# Side-chain replacements in a minibinder against a CO dehydrogenase flavoprotein domain

The target was a bacterial CO dehydrogenase flavoprotein C-terminal domain-containing protein.

Target sequence: MNANSCYVKFPQPASRYPYVGCGVALSSSGGNCSDIRVGFSGVGEWAFRDAGIENALKGQALNASSIAAAAEKAAEGKAVLSDHFVSEEYRRAMSKVFAKRAITKVS

Starting binder sequence: SERQIEELMRKYNIQELVIMWNKKGDAEVTMAFKSPLEARKALKDFKKSDSFLDQLGLKKKHKPLEIKQEGSEVIVRLINKKNLQ

Folding the sequences together gives this model.
């Protein structure tokens, strides 16, 4: 199907926060991102919109390079959960992976 | 709600859940399982009752057109009710 938005959810076994969700809605025109919204759950204490990713991709050409570069900004400036089983560093790394995959699905 | 989706995923041991929407508002749900056996067991339940659609927040606005298994995945194709003839 020609999707323009998606929601992806993954378990994180052994964590007190056992699931991460990533939602993406994307509009494009002439191969460029005209609008994008990215949201996370299970990464910070509350669900949040990721303005860093959104700002990095809006107005840019949509390709593997631009998507990867935008996804590297995942959770920047956000307080990220951690516990004895899943570190903040790990959650930040996984947020980048989830964002890249979700944006790719709707690009 | 997030909690209802998590309850569904825990009940069926779903390894990944993806909901895709197109501009018309139609949806497709893909649920990945550890094995074809687990996928088949879930498929049987989903064909008997659509309560899982309520847990996904899709029951009010969508009607299932197809529920099928592809290996270790269950795929649900949904049409937005506004797009019915």
């Amino acid at each position: 199907m020609n999707a323009n938005s998606c929601y992806v959810k993954f378990p994180q076994p052994a964590s007190r926060y056992p699931y991460v969700g990533c939602g993406v809605a994307l509009s494009s025109s002439g191969g460029n991102c005209s609008d994008i919204r990215v949201g996370f759950s299970g990464v910070g204490e509350w669900a949040f919109r990721d303005a860093g990713i959104e700002n990095a991709l809006k107005g840019q050409a949509l390709n593997a390079s631009s998507i990867a570069a935008a996804a590297e900004k995942a959770a920047e400036g956000k307080a990220v959960l951690s516990d004895h089983f899943v570190s903040e560093e790990y959650r930040r790394a996984m947020s980048k992976v989830f964002a890249k995959r979700a944006i790719t699905k709707v690009s | 709600s997030e909690r209802q989706i998590e309850e569904l995923m825990r009940k069926y041991n779903i390894q990944e859940l993806v909901i895709m929407w197109n501009k018309k508002g139609d949806a497709e749900v893909t649920m990945a399982f550890k094995s074809p056996l687990e996928a088949r067991k879930a498929l049987k339940d989903f064909k008997k009752s659509d309560s899982f659609l309520d847990q996904l927040g899709l029951k009010k606005k969508h009607k299932p057109l197809e529920i099928k298994q592809e290996g270790s995945e269950v795929i649900v194709r949904l049409i937005n009710k506004k797009n019915l003839q």

All structures were predicted, and every binding outcome was inferred from them rather than measured.

## Step 1: Glu2Val

Glu2Val, in the binder's first helix, gave a predicted loss and was dropped. Glutamate had formed hydrogen bonds with target Tyr7 and Ser41 and a salt bridge with target Lys9, whereas valine only grazed Lys9. A short, nonpolar side chain can make none of those polar interactions, which probably explained the loss.

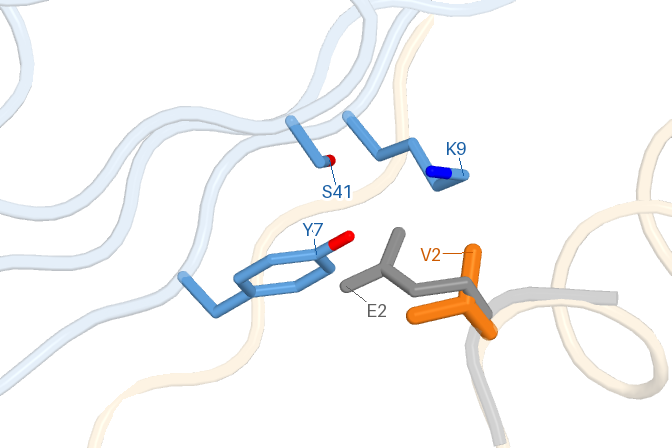
Glu2Val with target Tyr7, Lys9 and Ser41, showing the old side chain in gray, the new one in orange and target residues in blue. Only one of the repeated predictions is pictured each time, with dashes for its possible hydrogen bonds; only those that persist from model to model count as bonds in the text.

## Step 2: Ile5Met

Predicted affinity was higher with Ile5Met, and this design became the incumbent. From the first helix, isoleucine had rested against target Lys9; methionine kept that contact and also reached target Tyr7. Its longer, unbranched chain was plausibly better able to settle against the aromatic ring.

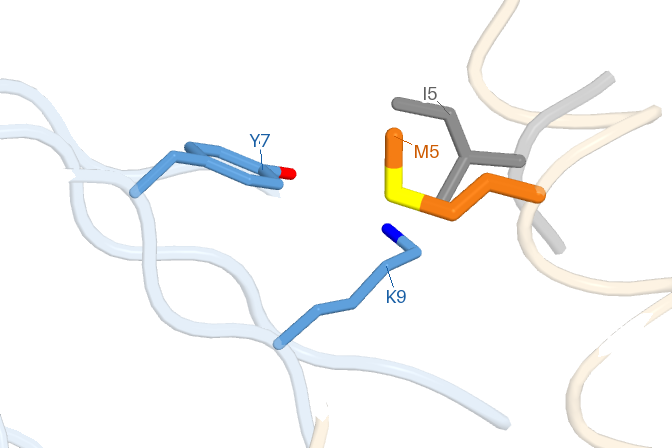
Ile5Met with target Tyr7 and Lys9.

## Step 3: Lys61Asn

Lys61Asn left predicted affinity about the same and was not kept. Neither side chain at this binder loop position made lasting contact with the target, consistent with the charge mattering little there.

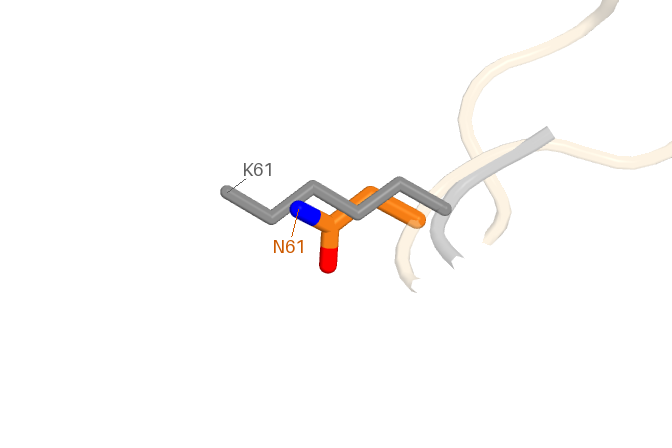
Lys61Asn, with no target residue near enough to be drawn.

## Step 4: Glu2Asp

With Glu2Asp, the design was about as likely to bind, by the model, and the incumbent stood. Aspartate preserved the hydrogen bond to target Tyr7 and the salt bridge to target Lys9. Taken with the valine result, this suggested that the carboxylate mattered more than the length of the chain carrying it.

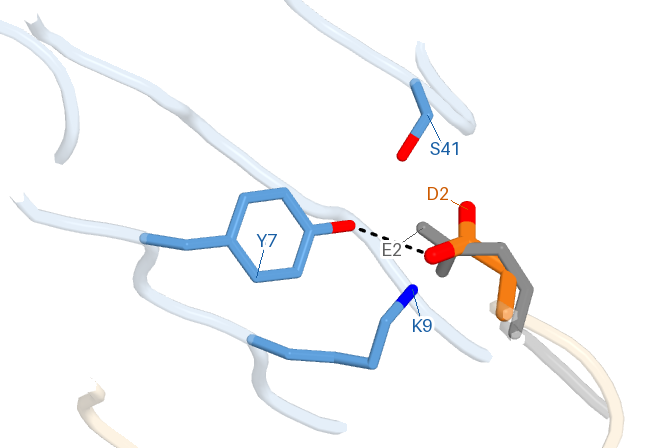
Glu2Asp with target Tyr7, Lys9 and Ser41.

## Step 5: Trp21Ile

Trp21Ile, in the binder's first strand, lowered predicted affinity and was rejected. The main-chain hydrogen bonds with target Asn4 and Ser5 survived, but the contacts with target Cys6 and Tyr7 did not. Isoleucine suits a strand, yet it appeared too small to cover the surface reached by the broad indole ring.

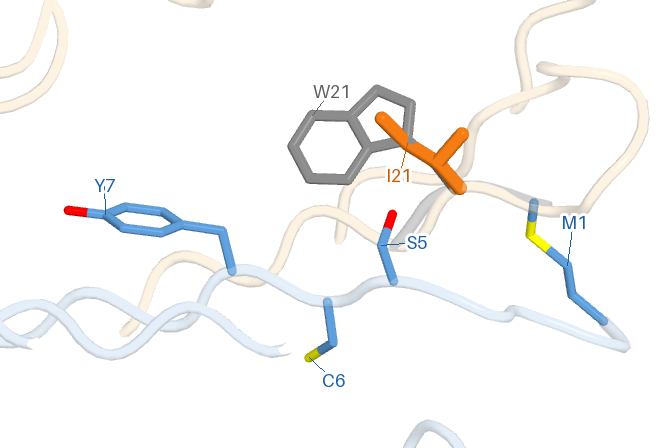
Trp21Ile with target Met1, Ser5, Cys6 and Tyr7.

## Step 6: Glu6Asp/Asp26Asn

Glu6Asp/Asp26Asn produced a predicted gain, and both replacements were carried forward. In the first helix, binder Asp6 retained the salt bridge to target Lys9 and the contact with target Tyr19. It no longer lay against the lysine as glutamate had, while binder Leu17 now did. Position 26, in the binder's second strand, only brushed target Met1 before and after. The shorter acid may have let the binder fit better around target Lys9, but this step alone could not assign credit.

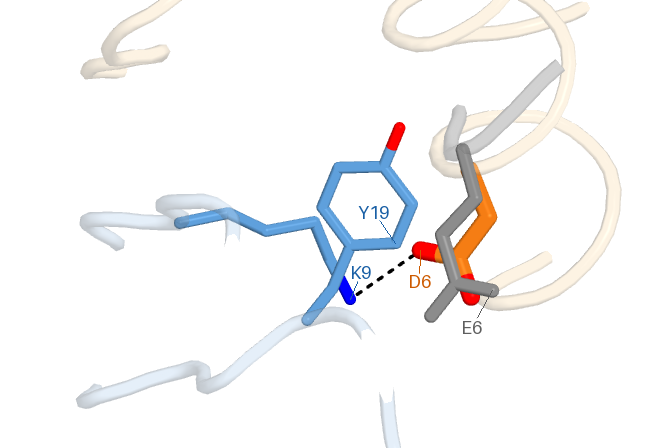
Glu6Asp with target Lys9 and Tyr19.

## Step 7: Arg10Lys/Leu17Ile

Arg10Lys/Leu17Ile made the design less likely to bind, by the model, and neither replacement was kept. In the first helix, binder Arg10 had made a backbone hydrogen bond to target Tyr19, which lysine scarcely reached. In the first strand, binder Ile17 maintained main-chain pairing with target Lys9 but lost leucine's packing against it, perhaps because isoleucine branches closer to the backbone. Either change, or both, could have been responsible.

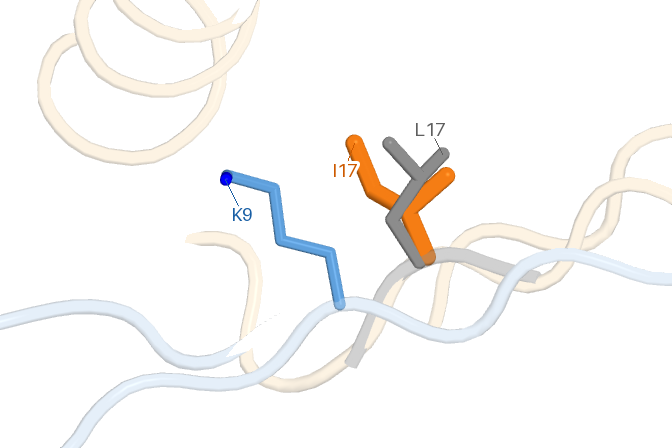
Leu17Ile with target Lys9.

## Step 8: Asp6Glu

The reversion Asp6Glu brought a predicted loss, so aspartate stayed. Glutamate still formed the salt bridge to target Lys9 and met target Tyr19, but it again lay against the lysine, and binder Leu17 lost its packing there. Because binder Asn26 was unchanged, this step isolated a preference for aspartate at position 6. The shorter side chain probably left room for the lysine and leucine to meet.

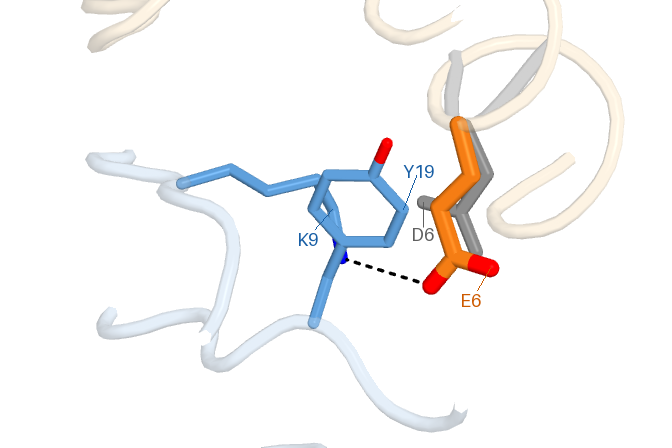
Asp6Glu with target Lys9 and Tyr19.

## Step 9: Met9Trp

Predicted affinity was far lower with Met9Trp, and the incumbent was retained. From the first helix, tryptophan kept methionine's contacts with target Lys9 and Tyr19 and added target Pro11, while binder Ile19 gained contact with target Tyr7. However, the backbone hydrogen bond from binder Arg10 to target Tyr19 disappeared. The rigid ring may have displaced the helix, although the contacts alone did not account for so large a loss.

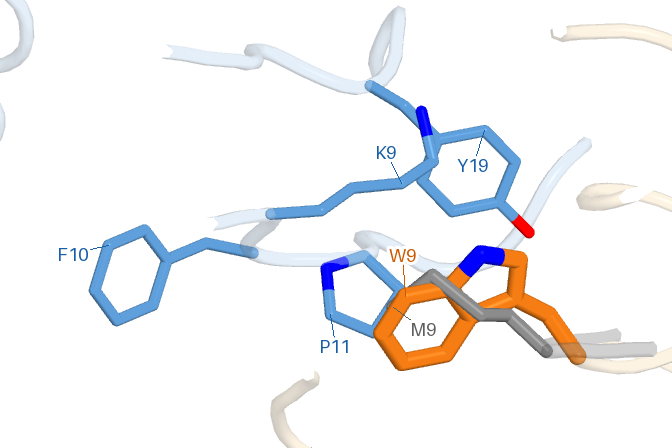
Met9Trp with target Lys9, Phe10, Pro11 and Tyr19.

## Step 10: Met20Tyr

Met20Tyr, in the first strand, was neutral in the prediction and was not adopted. Like methionine, tyrosine touched target Cys6 and Lys105; it gave up target Ala3, reached target Asn4 and Val106, and formed a hydrogen bond to that asparagine. Elsewhere, binder Val18 lost contact with target Lys105, binder Trp21 lost its main-chain bond with target Asn4, and binder Asn22 parted from target Met1. The ring's new interactions seemed to be offset by those its neighbors surrendered.

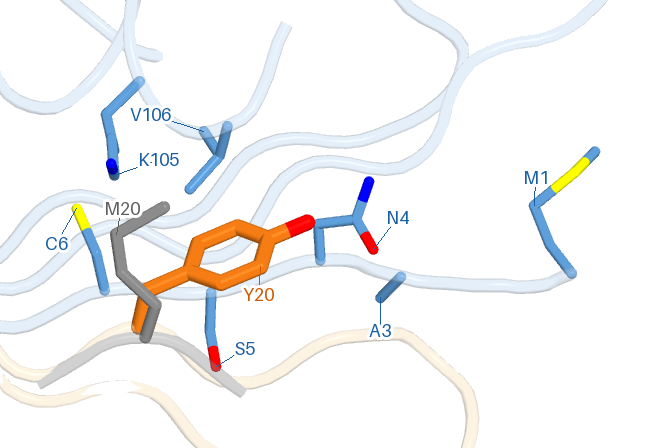
Met20Tyr with target Met1, Ala3, Asn4, Ser5, Cys6, Lys105 and Val106.

## Step 11: Glu28Leu

A predicted loss followed Glu28Leu, in the second strand, and glutamate was retained. Leucine sat against target Met1, which glutamate had only skimmed. The closer nonpolar contact did not explain the outcome.

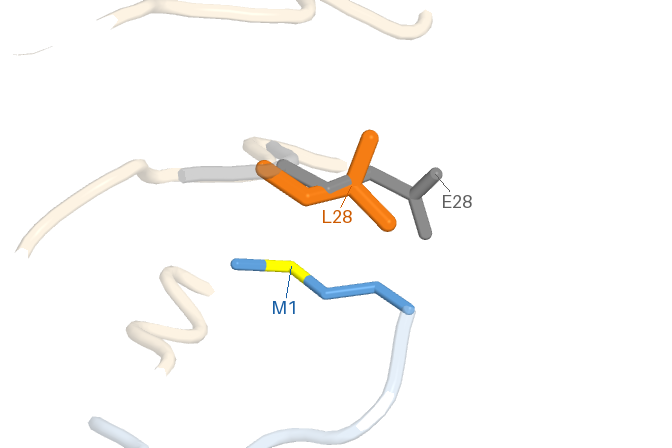
Glu28Leu with target Met1.

## Step 12: Met20Lys

Met20Lys made the design more likely to bind, by the model, and entered the incumbent. Lysine kept the contacts with target Ala3 and Lys105 and lost the one with target Cys6, while binder Glu28 came to rest against target Met1. Lysine can pack through its methylene groups while leaving its charge in solvent, which may have suited this site better than methionine or tyrosine. No new salt bridge to the target appeared, and the cause of the gain remained uncertain.

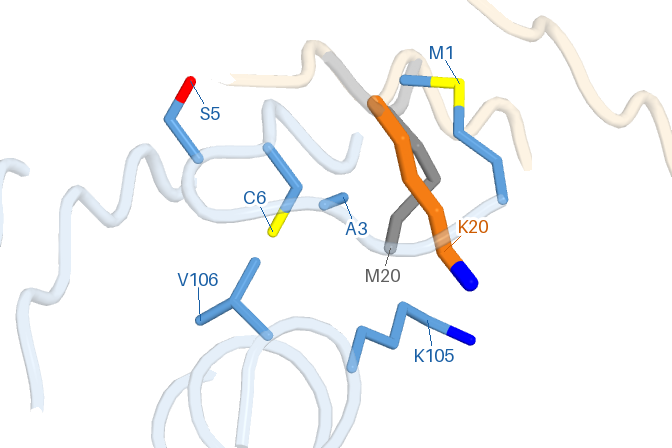
Met20Lys with target Met1, Ala3, Ser5, Cys6, Lys105 and Val106.

## Step 13: Glu16Phe

Glu16Phe, in the first strand, caused a large predicted loss and was discarded. Glutamate had lain against target Val8 and Phe10, whereas phenylalanine met only the latter. Binder Arg10 also lost its backbone hydrogen bond to target Tyr19, and binder Lys20 shifted from target Lys105 to Cys6, suggesting that the ring disturbed the wider fit. Charge may have contributed too: binder Glu16 had formed a salt bridge with target Arg101 in the starting design, though not in the incumbent.

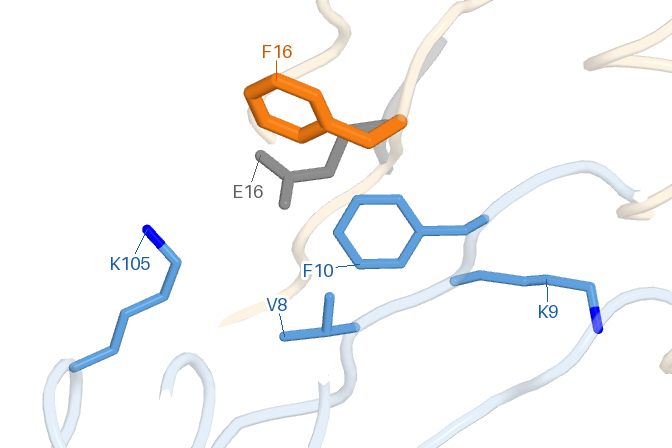
Glu16Phe with target Val8, Lys9, Phe10 and Lys105.

## Step 14: Glu28Gly

With Glu28Gly, predicted affinity was lower, and the incumbent stood. Glutamate's contact with target Met1 dwindled to a glancing one, and flexible glycine may also have loosened the second strand. Since leucine had touched the same methionine and still given a predicted loss, that contact alone was unlikely to explain the preference for glutamate.

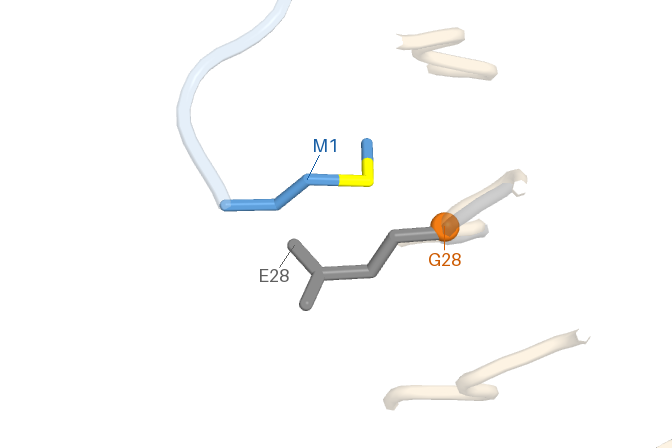
Glu28Gly with target Met1.

## Step 15: Trp21Thr

Trp21Thr left the design less likely to bind, by the model, so tryptophan remained. Threonine lost both the packing against target Cys6 and Tyr7 and the main-chain bonds with target Asn4 and Ser5, and merely grazed target Ala3 and Asn4. Binder Asn22 also lost contact with target Met1. As with isoleucine, a small branched side chain seemed unable to stand in for the indole.

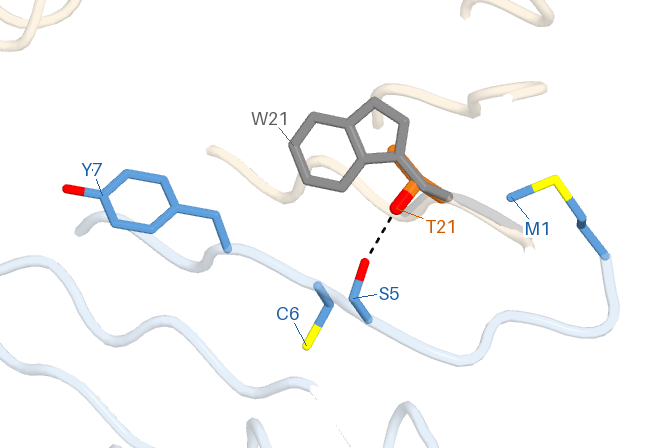
Trp21Thr with target Met1, Ser5, Cys6 and Tyr7.

## Step 16: Gln4Glu/Ala32Ser

Predicted affinity was essentially unchanged by Gln4Glu/Ala32Ser, and neither replacement was carried forward. Binder positions 4, in the first helix, and 32, in the second strand, had no persistent contact with the target before or after, which fitted the neutral result.

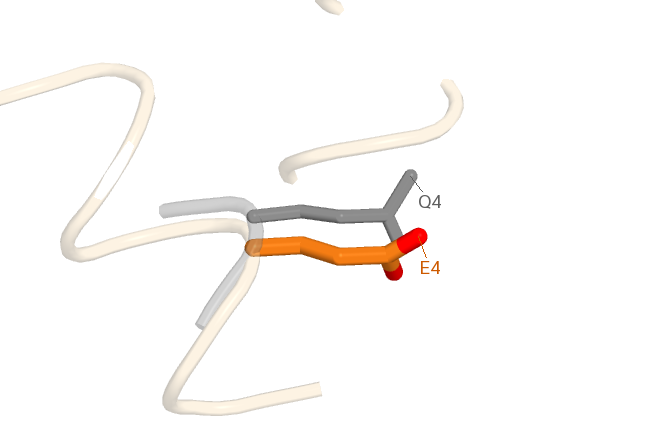
Gln4Glu, with no target residue near enough to be drawn.

## Step 17: Ala27Leu

Ala27Leu, in the second strand, gave neither a predicted gain nor a loss and was not kept. Both side chains made only marginal contact with target Met1. Binder Trp21 gained contact with target Ser5, binder Asn22 traded its contact with target Met1 for a hydrogen bond to the backbone of target Asn2, and binder Lys20 lost touch with target Lys105. These rearrangements apparently balanced out.

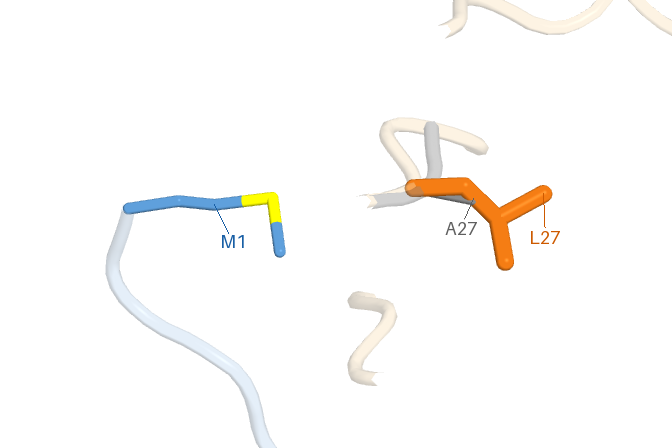
Ala27Leu with target Met1.

## The final design

The best design was the incumbent from step 12, carrying Ile5Met/Glu6Asp/Met20Lys/Asp26Asn. Its predicted affinity was far higher than that of the starting design, and its interface was modelled with confidence.

Final binder sequence: SERQMDELMRKYNIQELVIKWNKKGNAEVTMAFKSPLEARKALKDFKKSDSFLDQLGLKKKHKPLEIKQEGSEVIVRLINKKNLQ

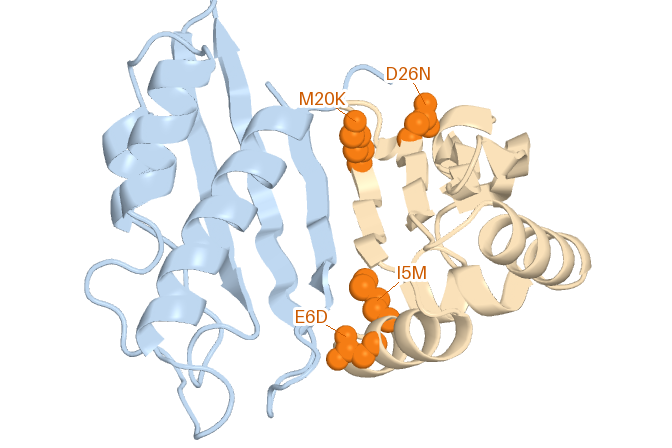
The whole final complex, with the target in pale blue, the binder in pale orange and side chains that differ from the start as orange spheres.

## What the predictions favored

The predictions favored a binder whose first strand paired with the target's backbone, through binder Leu17, Ile19 and Trp21 opposite target Lys9, Tyr7, and Asn4 and Ser5, respectively. Along that binder strand, they preferred a large aromatic at position 21 to cover target Cys6 and Tyr7, lysine at 20 beside target Ala3 and Lys105, and glutamate at 16 beside target Val8 and Phe10. In the second strand, glutamate at 28 fared better than leucine or glycine.

The binder's first helix carried the rest of the main interface, around target Tyr7, Lys9 and Tyr19. It did best with either acid at position 2, the shorter aspartate at 6 and flexible methionines at 5 and 9. Binder Arg10 and Leu17 were favored as a pair but were not tested separately.

The changes to avoid, by the model, were above all tryptophan at binder position 9 and phenylalanine at 16, followed by removal of the acid at 2 or 28 and small branched residues at 21. Replacements with little or no target contact generally made little difference, and added contacts did not by themselves ensure a predicted gain.